Mutating a nanobody against an Acidobacteriaceae protein

The target was a putative nucleic acid-binding protein from Acidobacteriaceae, possibly a single domain of it: MQLAFWDSSSLVPLCVRQQPSKTVRELTLQYGLVVWWSTPAEMRAAFARLLRMGELTEIEHLGARQALDQLRLSWRELQPTEPLRAQAEALIDRFPLKAADALQLAAALAWCMDRPTHRPFISGDKQLISAASQLGFHAILS

The starting nanobody, numbered sequentially rather than by an antibody scheme, was: QVQLVESGGGLVQVGGSLRLSCVVSGSFFSKSLIGWYRQAPGKRREMVADIESDGSTDYAGSVKGRFTISRDNAKKTSYLQMNNVKPEDTGVYYCRLWFLGQYWGQGTQVTVSS

This is the structural model for those sequences.
């Protein structure tokens, strides 16, 4: 199974939607997960926010956390390094990115060893998809 | 914990029929999306049919008109009715339940012989 880099915004729907889109369901068949080190914390923050907003019940929030635990069993997780951080800082100079998004994109570049051609990058964030595409990734809006 | 068990696979002749069942243990069946998938040797697992919680269905083009997906919420079971089977329908058939995450069965073998 081919691997793709999945940013946090692409993974949250896998855990909180009762019936994810056909596109998302197909992506889970095609691509294994490569993620950034902070992704579990970002997803947990998203789950907590949805609970506070009343968009998840307590039971659904517990289910989302369990779904995250299942995803973690088989994913590849990129670890923080000083070169990765430096690259994220450079990306912020090139693209209108929040720090968290720049770190996601820098992790994806580390995964592909700065050779993004034909490497899938999956995100629900249009700005991040645009930046990934301009870097040469096969960017997929989820 | 959610468990899915497929059954009903076996040997079937070209042009014949077979019905697969996916029995789900655990809560949330009535709210879930159920999908049937298949995998031939050396190929990727591919979508065959989906049925949403409201009964809406979708089919892969290669099986449309020949296969029918259904669900029985009281029995926590999804069915895949396979009619007019072809050699390319050979493979391991899996069910997937999606509700706040995804769950897979172990699969059931379908072999179409001439």
């Amino acid at each position: 199974m081919q691997l793709a880099f999945w940013d946090s915004s692409s993974l949250v729907p896998l855990c909180v939607r009762q019936q994810p889109s056909k596109t998302v369901r197909e992506l889970t068949l095609q691509y294994g997960l490569v993620v950034w080190w902070s992704t579990p914390a970002e997803m947990r923050a998203a789950f907590a926010r949805l609970l506070r907003m009343g968009e998840l019940t307590e039971i659904e929030h517990l289910g989302a956390r369990q779904a995250l635990d299942q995803l973690r069993l088989s994913w590849r997780e990129l670890q923080p390094t000083e070169p990765l951080r430096a690259q994220a800082e450079a990306l912020i100079d090139r693209f209108p990115l929040k720090a968290a998004d720049a770190l996601q994109l820098a992790a994806a570049l580390a995964w592909c060893m700065d050779r993004p051609t034909h490497r899938p990058f999956i995100s629900g964030d249009k700005q991040l998809i645009s930046a990934a595409s301009q870097l040469g990734f096969h960017a997929i809006l989820s | 914990q959610v468990q899915l068990v497929e059954s009903g696979g076996g040997l079937v002749q070209v042009g014949g029929s077979l019905r697969l069942s996916c029995v789900v243990s655990g809560s949330f069946f009535s709210k879930s999306l159920i999908g049937w998938y298949r995998q031939a040797p050396g190929k990727r697992r591919e979508m065959v049919a989906d049925i949403e919680s409201d009964g809406s269905t979708d089919y892969a083009g290669s099986v449309k008109g020949r296969f029918t997906i259904s669900r029985d919420n009281a029995k926590k079971t999804s069915y895949l009715q396979m009619n007019n089977v072809k050699p390319e329908d050979t493979g391991v058939y899996y069910c997937r339940l999606w509700f706040l995450g995804q769950y897979w069965g172990q699969g059931t073998q379908v072999t179409v012989s001439s």

All structures and effects on binding described here were computed predictions, not measurements.

The first candidate carried D58N in the binder's CDR2, where the aspartate formed a salt bridge with target K22. The modelled interaction got weaker. Asparagine lost the bridge and only grazed target R25. Since the two side chains are nearly the same size, the negative charge was probably what mattered. The starting nanobody remained the working design.

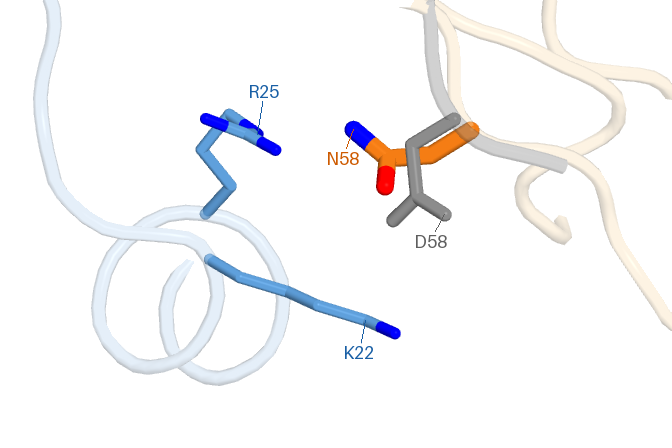
D58N beside target K22 and R25, with the old side chain in gray, the new one in orange and target residues in blue. Dashes in these pictures mark polar contacts in a single prediction; the text follows the consensus of the predictions, so the two can differ.

R96P changed a CDR3 arginine that hydrogen-bonded to target T28 but also lay close to the like charge of target R25. Predicted binding was far weaker, and the mutation was dropped. The nanobody could no longer be placed on the target with confidence. Proline cannot supply the side-chain hydrogen bond, and its ring may also have distorted the base of CDR3.

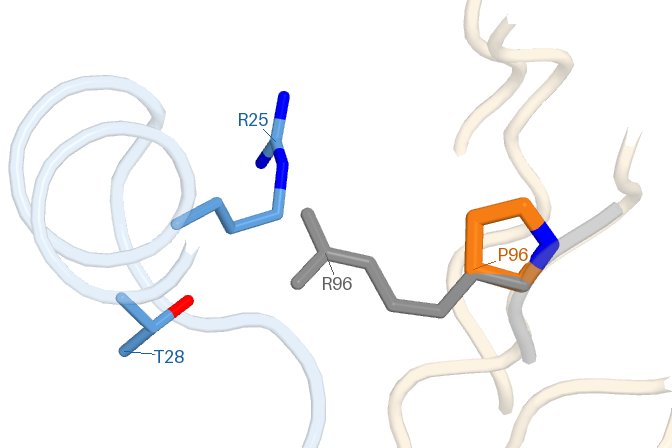
R96P with target R25 and T28.

Further along CDR3, Q102Y replaced a glutamine that made only glancing contact with target T28. The modelled interaction got stronger, and this candidate became the working design. Tyrosine packed against target T28 and L71, binder Y103 gained contact with target Q70, and the close approach of binder R96 to target R25 disappeared. The broad ring likely covered a partly hydrophobic helical surface that glutamine had left unused.

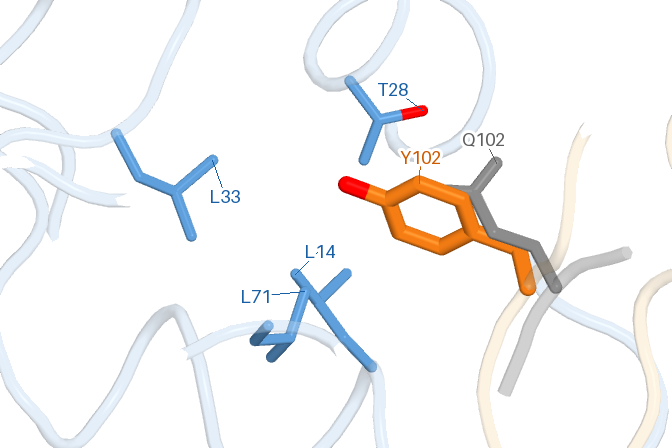
Q102Y with target L14, T28, L33 and L71.

F99A removed the ring from a CDR3 phenylalanine that rested against target Q18. Predicted binding was stronger, so the mutation joined Q102Y in the working design. Alanine only brushed target R17 and Q18, and binder L100 lost a backbone hydrogen bond to target R17. However, binder F28 gained packing with target E60, and binder S53 recovered a backbone hydrogen bond to target Q19. A small side chain may have let the neighboring loops settle better, which shows why a mutation has to be read across the whole interface.

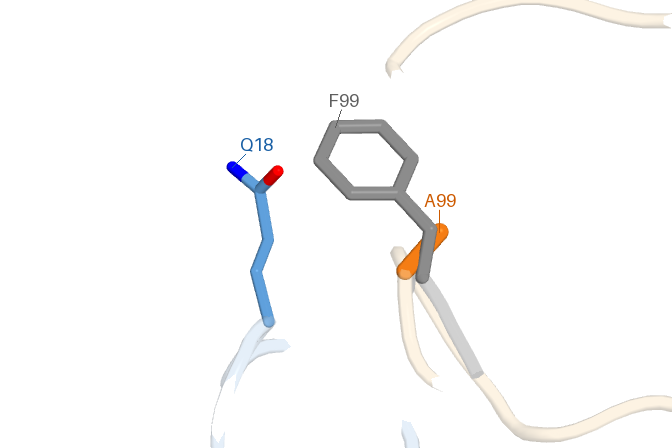
F99A with target Q18.

In CDR1, K31D reversed the charge of a lysine that packed against target Q18. This was expected to hurt binding badly and was not kept. Aspartate made only faint contact with target Q18 and Q19, and binder F28 lost its packing with target E60. Lysine's long hydrocarbon stem may have provided a surface that the short aspartate could not, although this mutation could not separate length from charge.

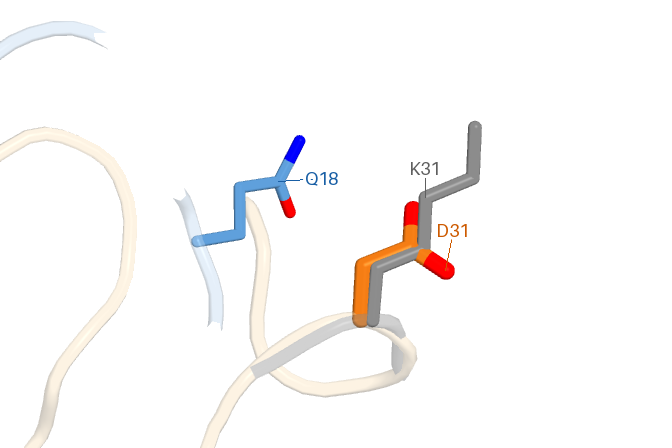
K31D with target Q18.

L33I altered the branching of a CDR1 leucine that lay against target Q19 and R25. Predicted binding was about the same, and the working design kept leucine. Isoleucine touched the same two residues, suggesting that either hydrophobic shape could serve. The contact of binder F28 with target E60 and the backbone hydrogen bond from binder S53 to target Q19 both disappeared at no evident cost.

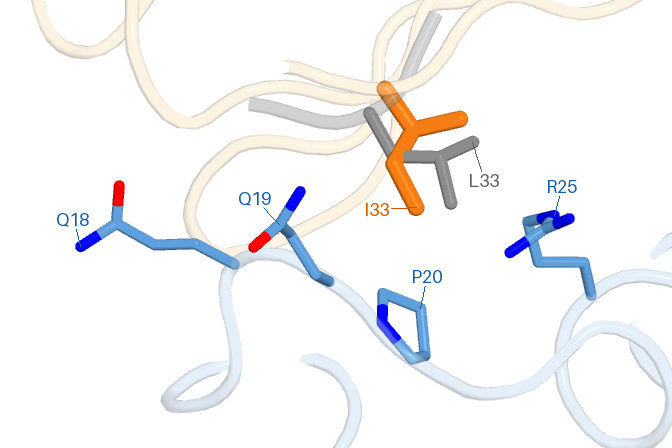
L33I with target Q18, Q19, P20 and R25.

F28Y added a hydroxyl to the CDR1 ring that packed on target I59 and E60. The modelled interaction was essentially unchanged, so phenylalanine stayed. Tyrosine held on to I59 but not E60, and its hydroxyl found no hydrogen-bonding partner on the target. Contact between a ring and the hydrophobic I59 was plausibly the useful part, and both residues offered it.

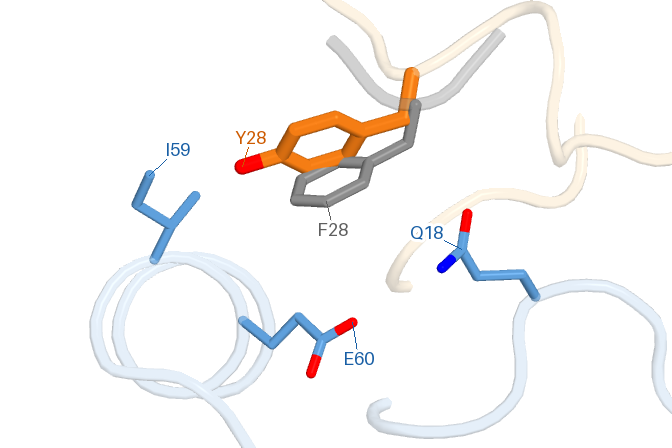
F28Y with target Q18, I59 and E60.

The next candidate, L100W, enlarged a CDR3 leucine that sat against target V16, Q18, E60 and G63. Predicted binding was weaker, and the candidate was set aside. Tryptophan packed on target V16, R17, Q18 and E60, hydrogen-bonded to the backbone of V16, and made backbone-to-backbone bonds with R17 and Q18. Yet it lost G63, while binder F28 parted from target E60 and binder W98 from target T28. The rigid double ring may have won its local contacts by displacing its neighbors.

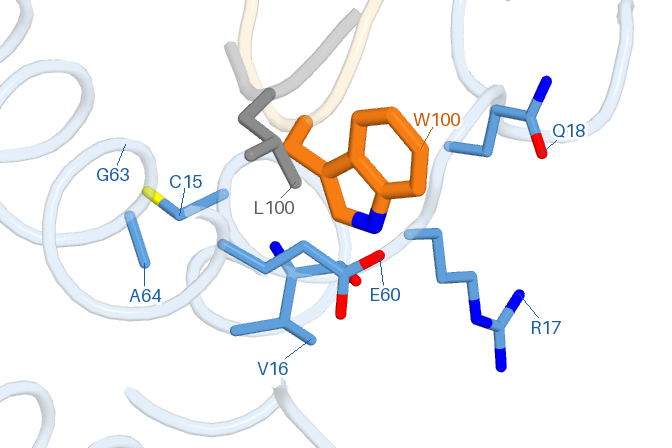
L100W with target C15, V16, R17, Q18, E60, G63 and A64.

S32E lengthened a CDR1 serine that only skimmed target Q18 and Q19. The modelled interaction got much weaker, and serine was retained. No reliable binding arrangement emerged, so contacts could not explain the result. One possibility is that this position had too little room for a longer, charged side chain. Light contact did not mean that a residue could be changed freely.

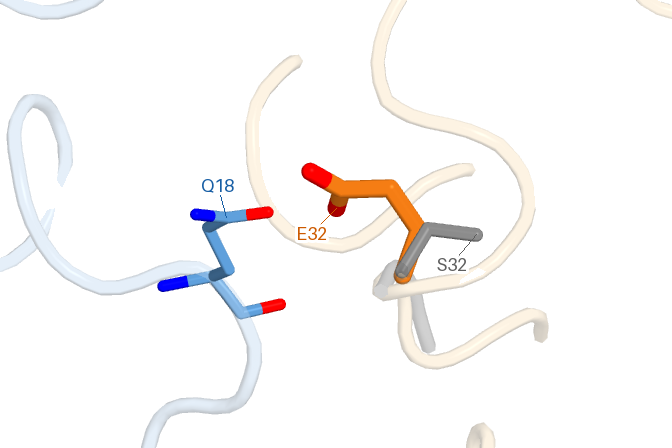
S32E near target Q18, with the variant laid onto the earlier design's pose.

W98E exchanged the CDR3 tryptophan that packed against target L14, P20, R25 and T28 for an acid. Predicted binding was far weaker, and the working design stood. The predicted placement of the nanobody became uncertain. Glutamate might in principle have paired with R25, but it probably could not replace a large, flat ring that covered both the nonpolar L14 and P20 and the neighboring helical residues.

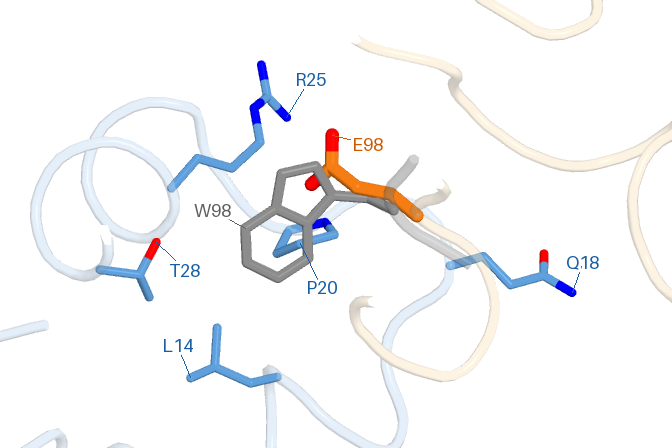
W98E with target L14, Q18, P20, R25 and T28.

A99P revisited the CDR3 alanine that lightly touched target R17 and Q18. It was expected to hurt binding greatly and was discarded. Proline packed on target C15 and R17, and the nanobody shifted on the target. Binder E52 gained a salt bridge with target R17, while binder R44 and L100 reached target Q30 and Q66, respectively. In exchange, binder F28, L33 and R45 lost their respective packing with target E60, Q19 and L29. Proline's constrained backbone likely reshaped CDR3 and forced a poorer overall fit.

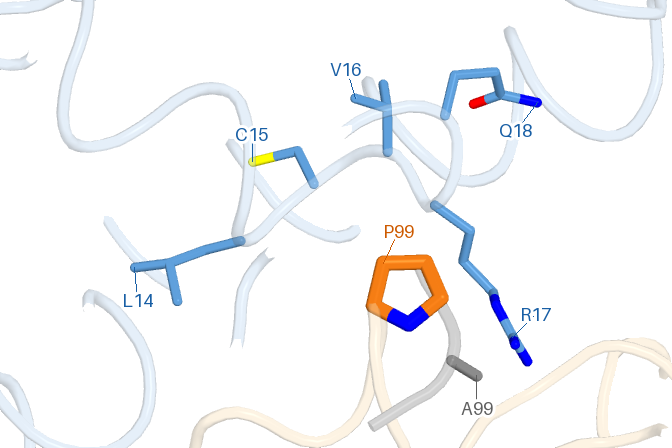
A99P with target L14, C15, V16, R17 and Q18.

With L100M, methionine took the place of the CDR3 leucine that contacted target V16, Q18, E60 and G63. The modelled interaction got stronger, and the working design now carried F99A+L100M+Q102Y. Methionine kept all those contacts and added target A64. Binder G101 also gained a backbone-to-backbone hydrogen bond with target C15, and binder Y102 packed on target L14. Unlike tryptophan, this slender, flexible side chain could apparently reach further along the helix while letting the rest of CDR3 lie close to the target.

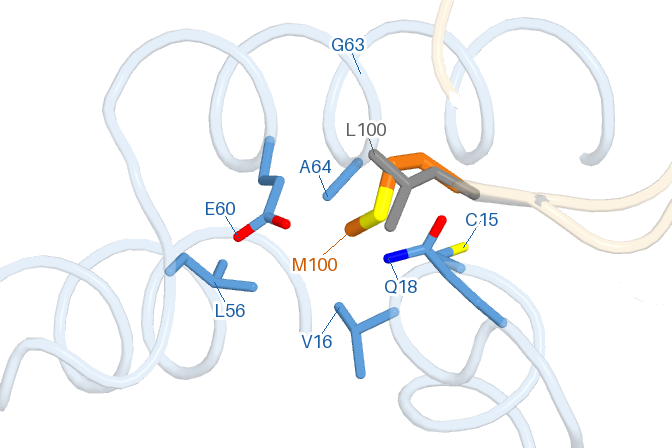
L100M with target C15, V16, Q18, L56, E60, G63 and A64.

D58K put a positive charge in place of the CDR2 aspartate paired with target K22. Predicted binding was much weaker, so aspartate stayed. The new lysine had no stable contact with the target, and a backbone hydrogen bond to target Q19 came from binder K31 instead of S53. Together with D58N, this suggested an electrostatic explanation: removing the charge forfeited an attraction, and reversing it probably added repulsion.

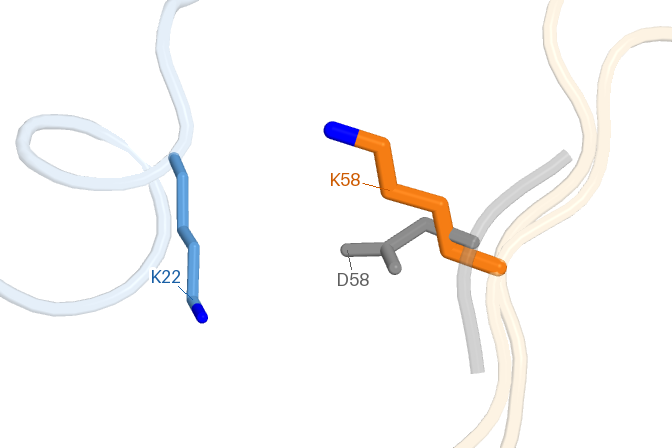
D58K with target K22.

Also in CDR2, D50L made a hydrophobic residue of the aspartate that formed a salt bridge with target R25. The modelled interaction got far weaker, and the mutation was rejected. The prediction did not settle on a dependable complex. Leucine presumably left R25 without a countercharge, a costly situation for an arginine that also lay against binder L33 and W98 and near the positive R96.

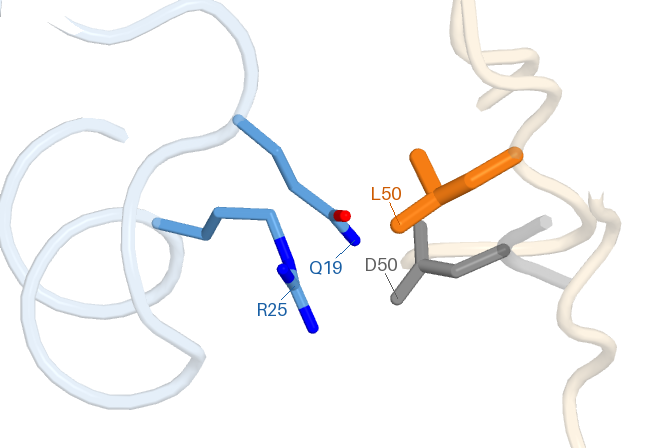
D50L with target Q19 and R25.

G101S added a side chain to the CDR3 glycine whose backbone hydrogen-bonded to the backbones of target L14 and C15. This was expected to hurt binding severely, and glycine was kept. Serine packed on target A67, but those hydrogen bonds were gone, as was the contact of binder Y102 with target L14. Glycine can approach closely and adopt backbone angles that other residues resist, and either property may have been needed here.

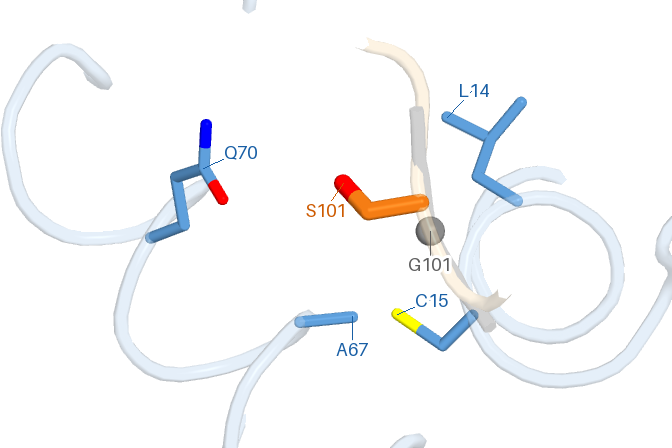
G101S with target L14, C15, A67 and Q70.

A99E placed an acid at the CDR3 position where alanine just grazed target R17 and Q18. Predicted binding was weaker, and alanine remained. Glutamate made only slight contact with Q18 and formed no salt bridge with R17. Binder F28 lost target E60, binder M100 lost target Q18, and binder L33 lost its backbone hydrogen bond with that same glutamine. Since alanine also outperformed phenylalanine and proline, this position seemed to suit a small residue that left its neighbors undisturbed.

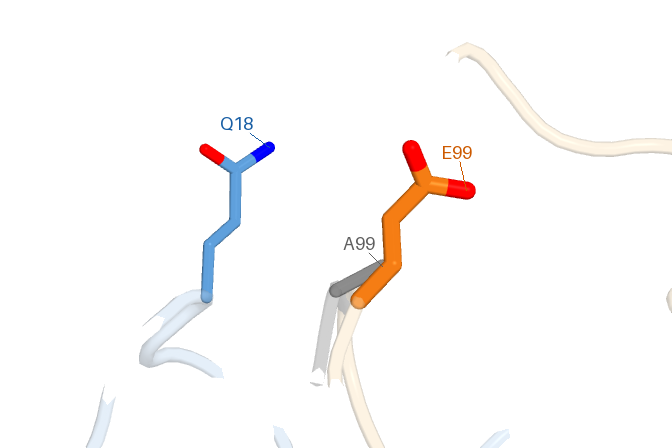
A99E with target Q18.

W98D tested a shorter acid in place of the CDR3 tryptophan lying across target L14, P20, R25 and T28. The modelled interaction got much weaker, and the candidate was not carried forward. As with glutamate, no trustworthy complex was predicted. Both results pointed to a need for broad nonpolar packing here, though they could not distinguish the cost of losing the ring from that of introducing a charge.

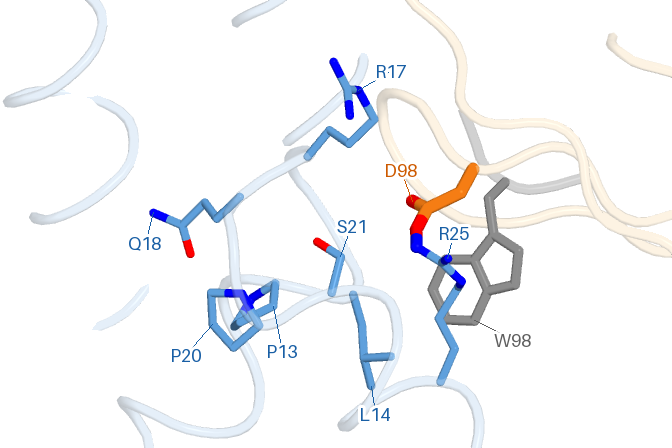
W98D with target P13, L14, R17, Q18, P20, S21 and R25.

R96Y introduced a ring at the base of CDR3, where arginine now hydrogen-bonded to target T28 and to the backbone of target R25. Predicted binding was far weaker, so the working design kept arginine. The nanobody again lacked a well-defined position on the target. Tyrosine and proline are very different residues, and the simplest shared explanation was that neither could reproduce arginine's reach and hydrogen bonding.

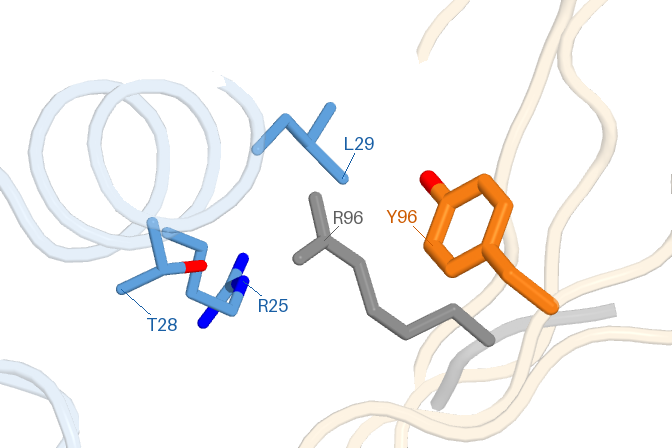
R96Y with target R25, T28 and L29.

The best design overall was F99A+L100M+Q102Y, with all three mutations in CDR3. Its interface was modelled with confidence, and its predicted binding was far stronger than that of the starting nanobody.

Its sequence was: QVQLVESGGGLVQVGGSLRLSCVVSGSFFSKSLIGWYRQAPGKRREMVADIESDGSTDYAGSVKGRFTISRDNAKKTSYLQMNNVKPEDTGVYYCRLWAMGYYWGQGTQVTVSS

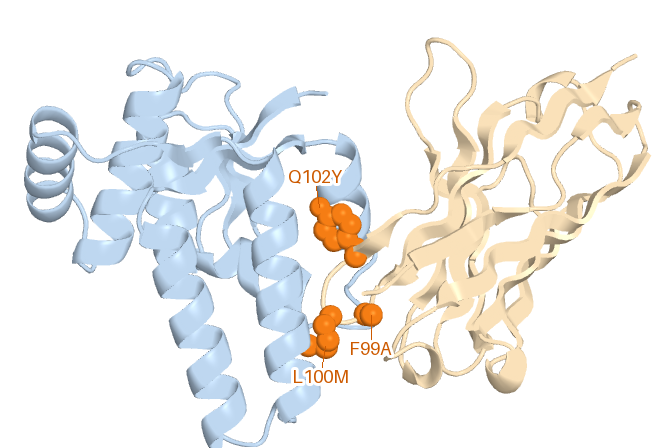
The whole final complex, with the target in pale blue, the binder in pale orange and the side chains that differ from the start as orange spheres.

For this target, the predictions favored a binder that combined close CDR3 packing with acidic partners for two basic residues: binder D50 for target R25, and binder D58 for target K22. In CDR3, they favored R96 for hydrogen bonds to target R25 and T28, the broad ring of W98 over target L14 and P20, and a small alanine at 99. They also favored a flexible methionine at 100 reaching from target V16 to A64, glycine at 101 for backbone pairing with target L14 and C15, and tyrosine at 102 against target L14, T28 and L71.

Around that core, binder position 28 accepted phenylalanine or tyrosine against target I59, and position 33 accepted leucine or isoleucine against target Q19 and R25. Binder S53 hydrogen-bonded to target Q19, and framework Y37 and W104 packed on target L29, but these three were never mutated. The predictions argued against removing either salt bridge, placing acids at binder positions 31, 32, 98 or 99, and using proline at 96 or 99. They likewise disfavored tyrosine at 96, the bulk of tryptophan at 100, and even a side chain as small as serine's at 101.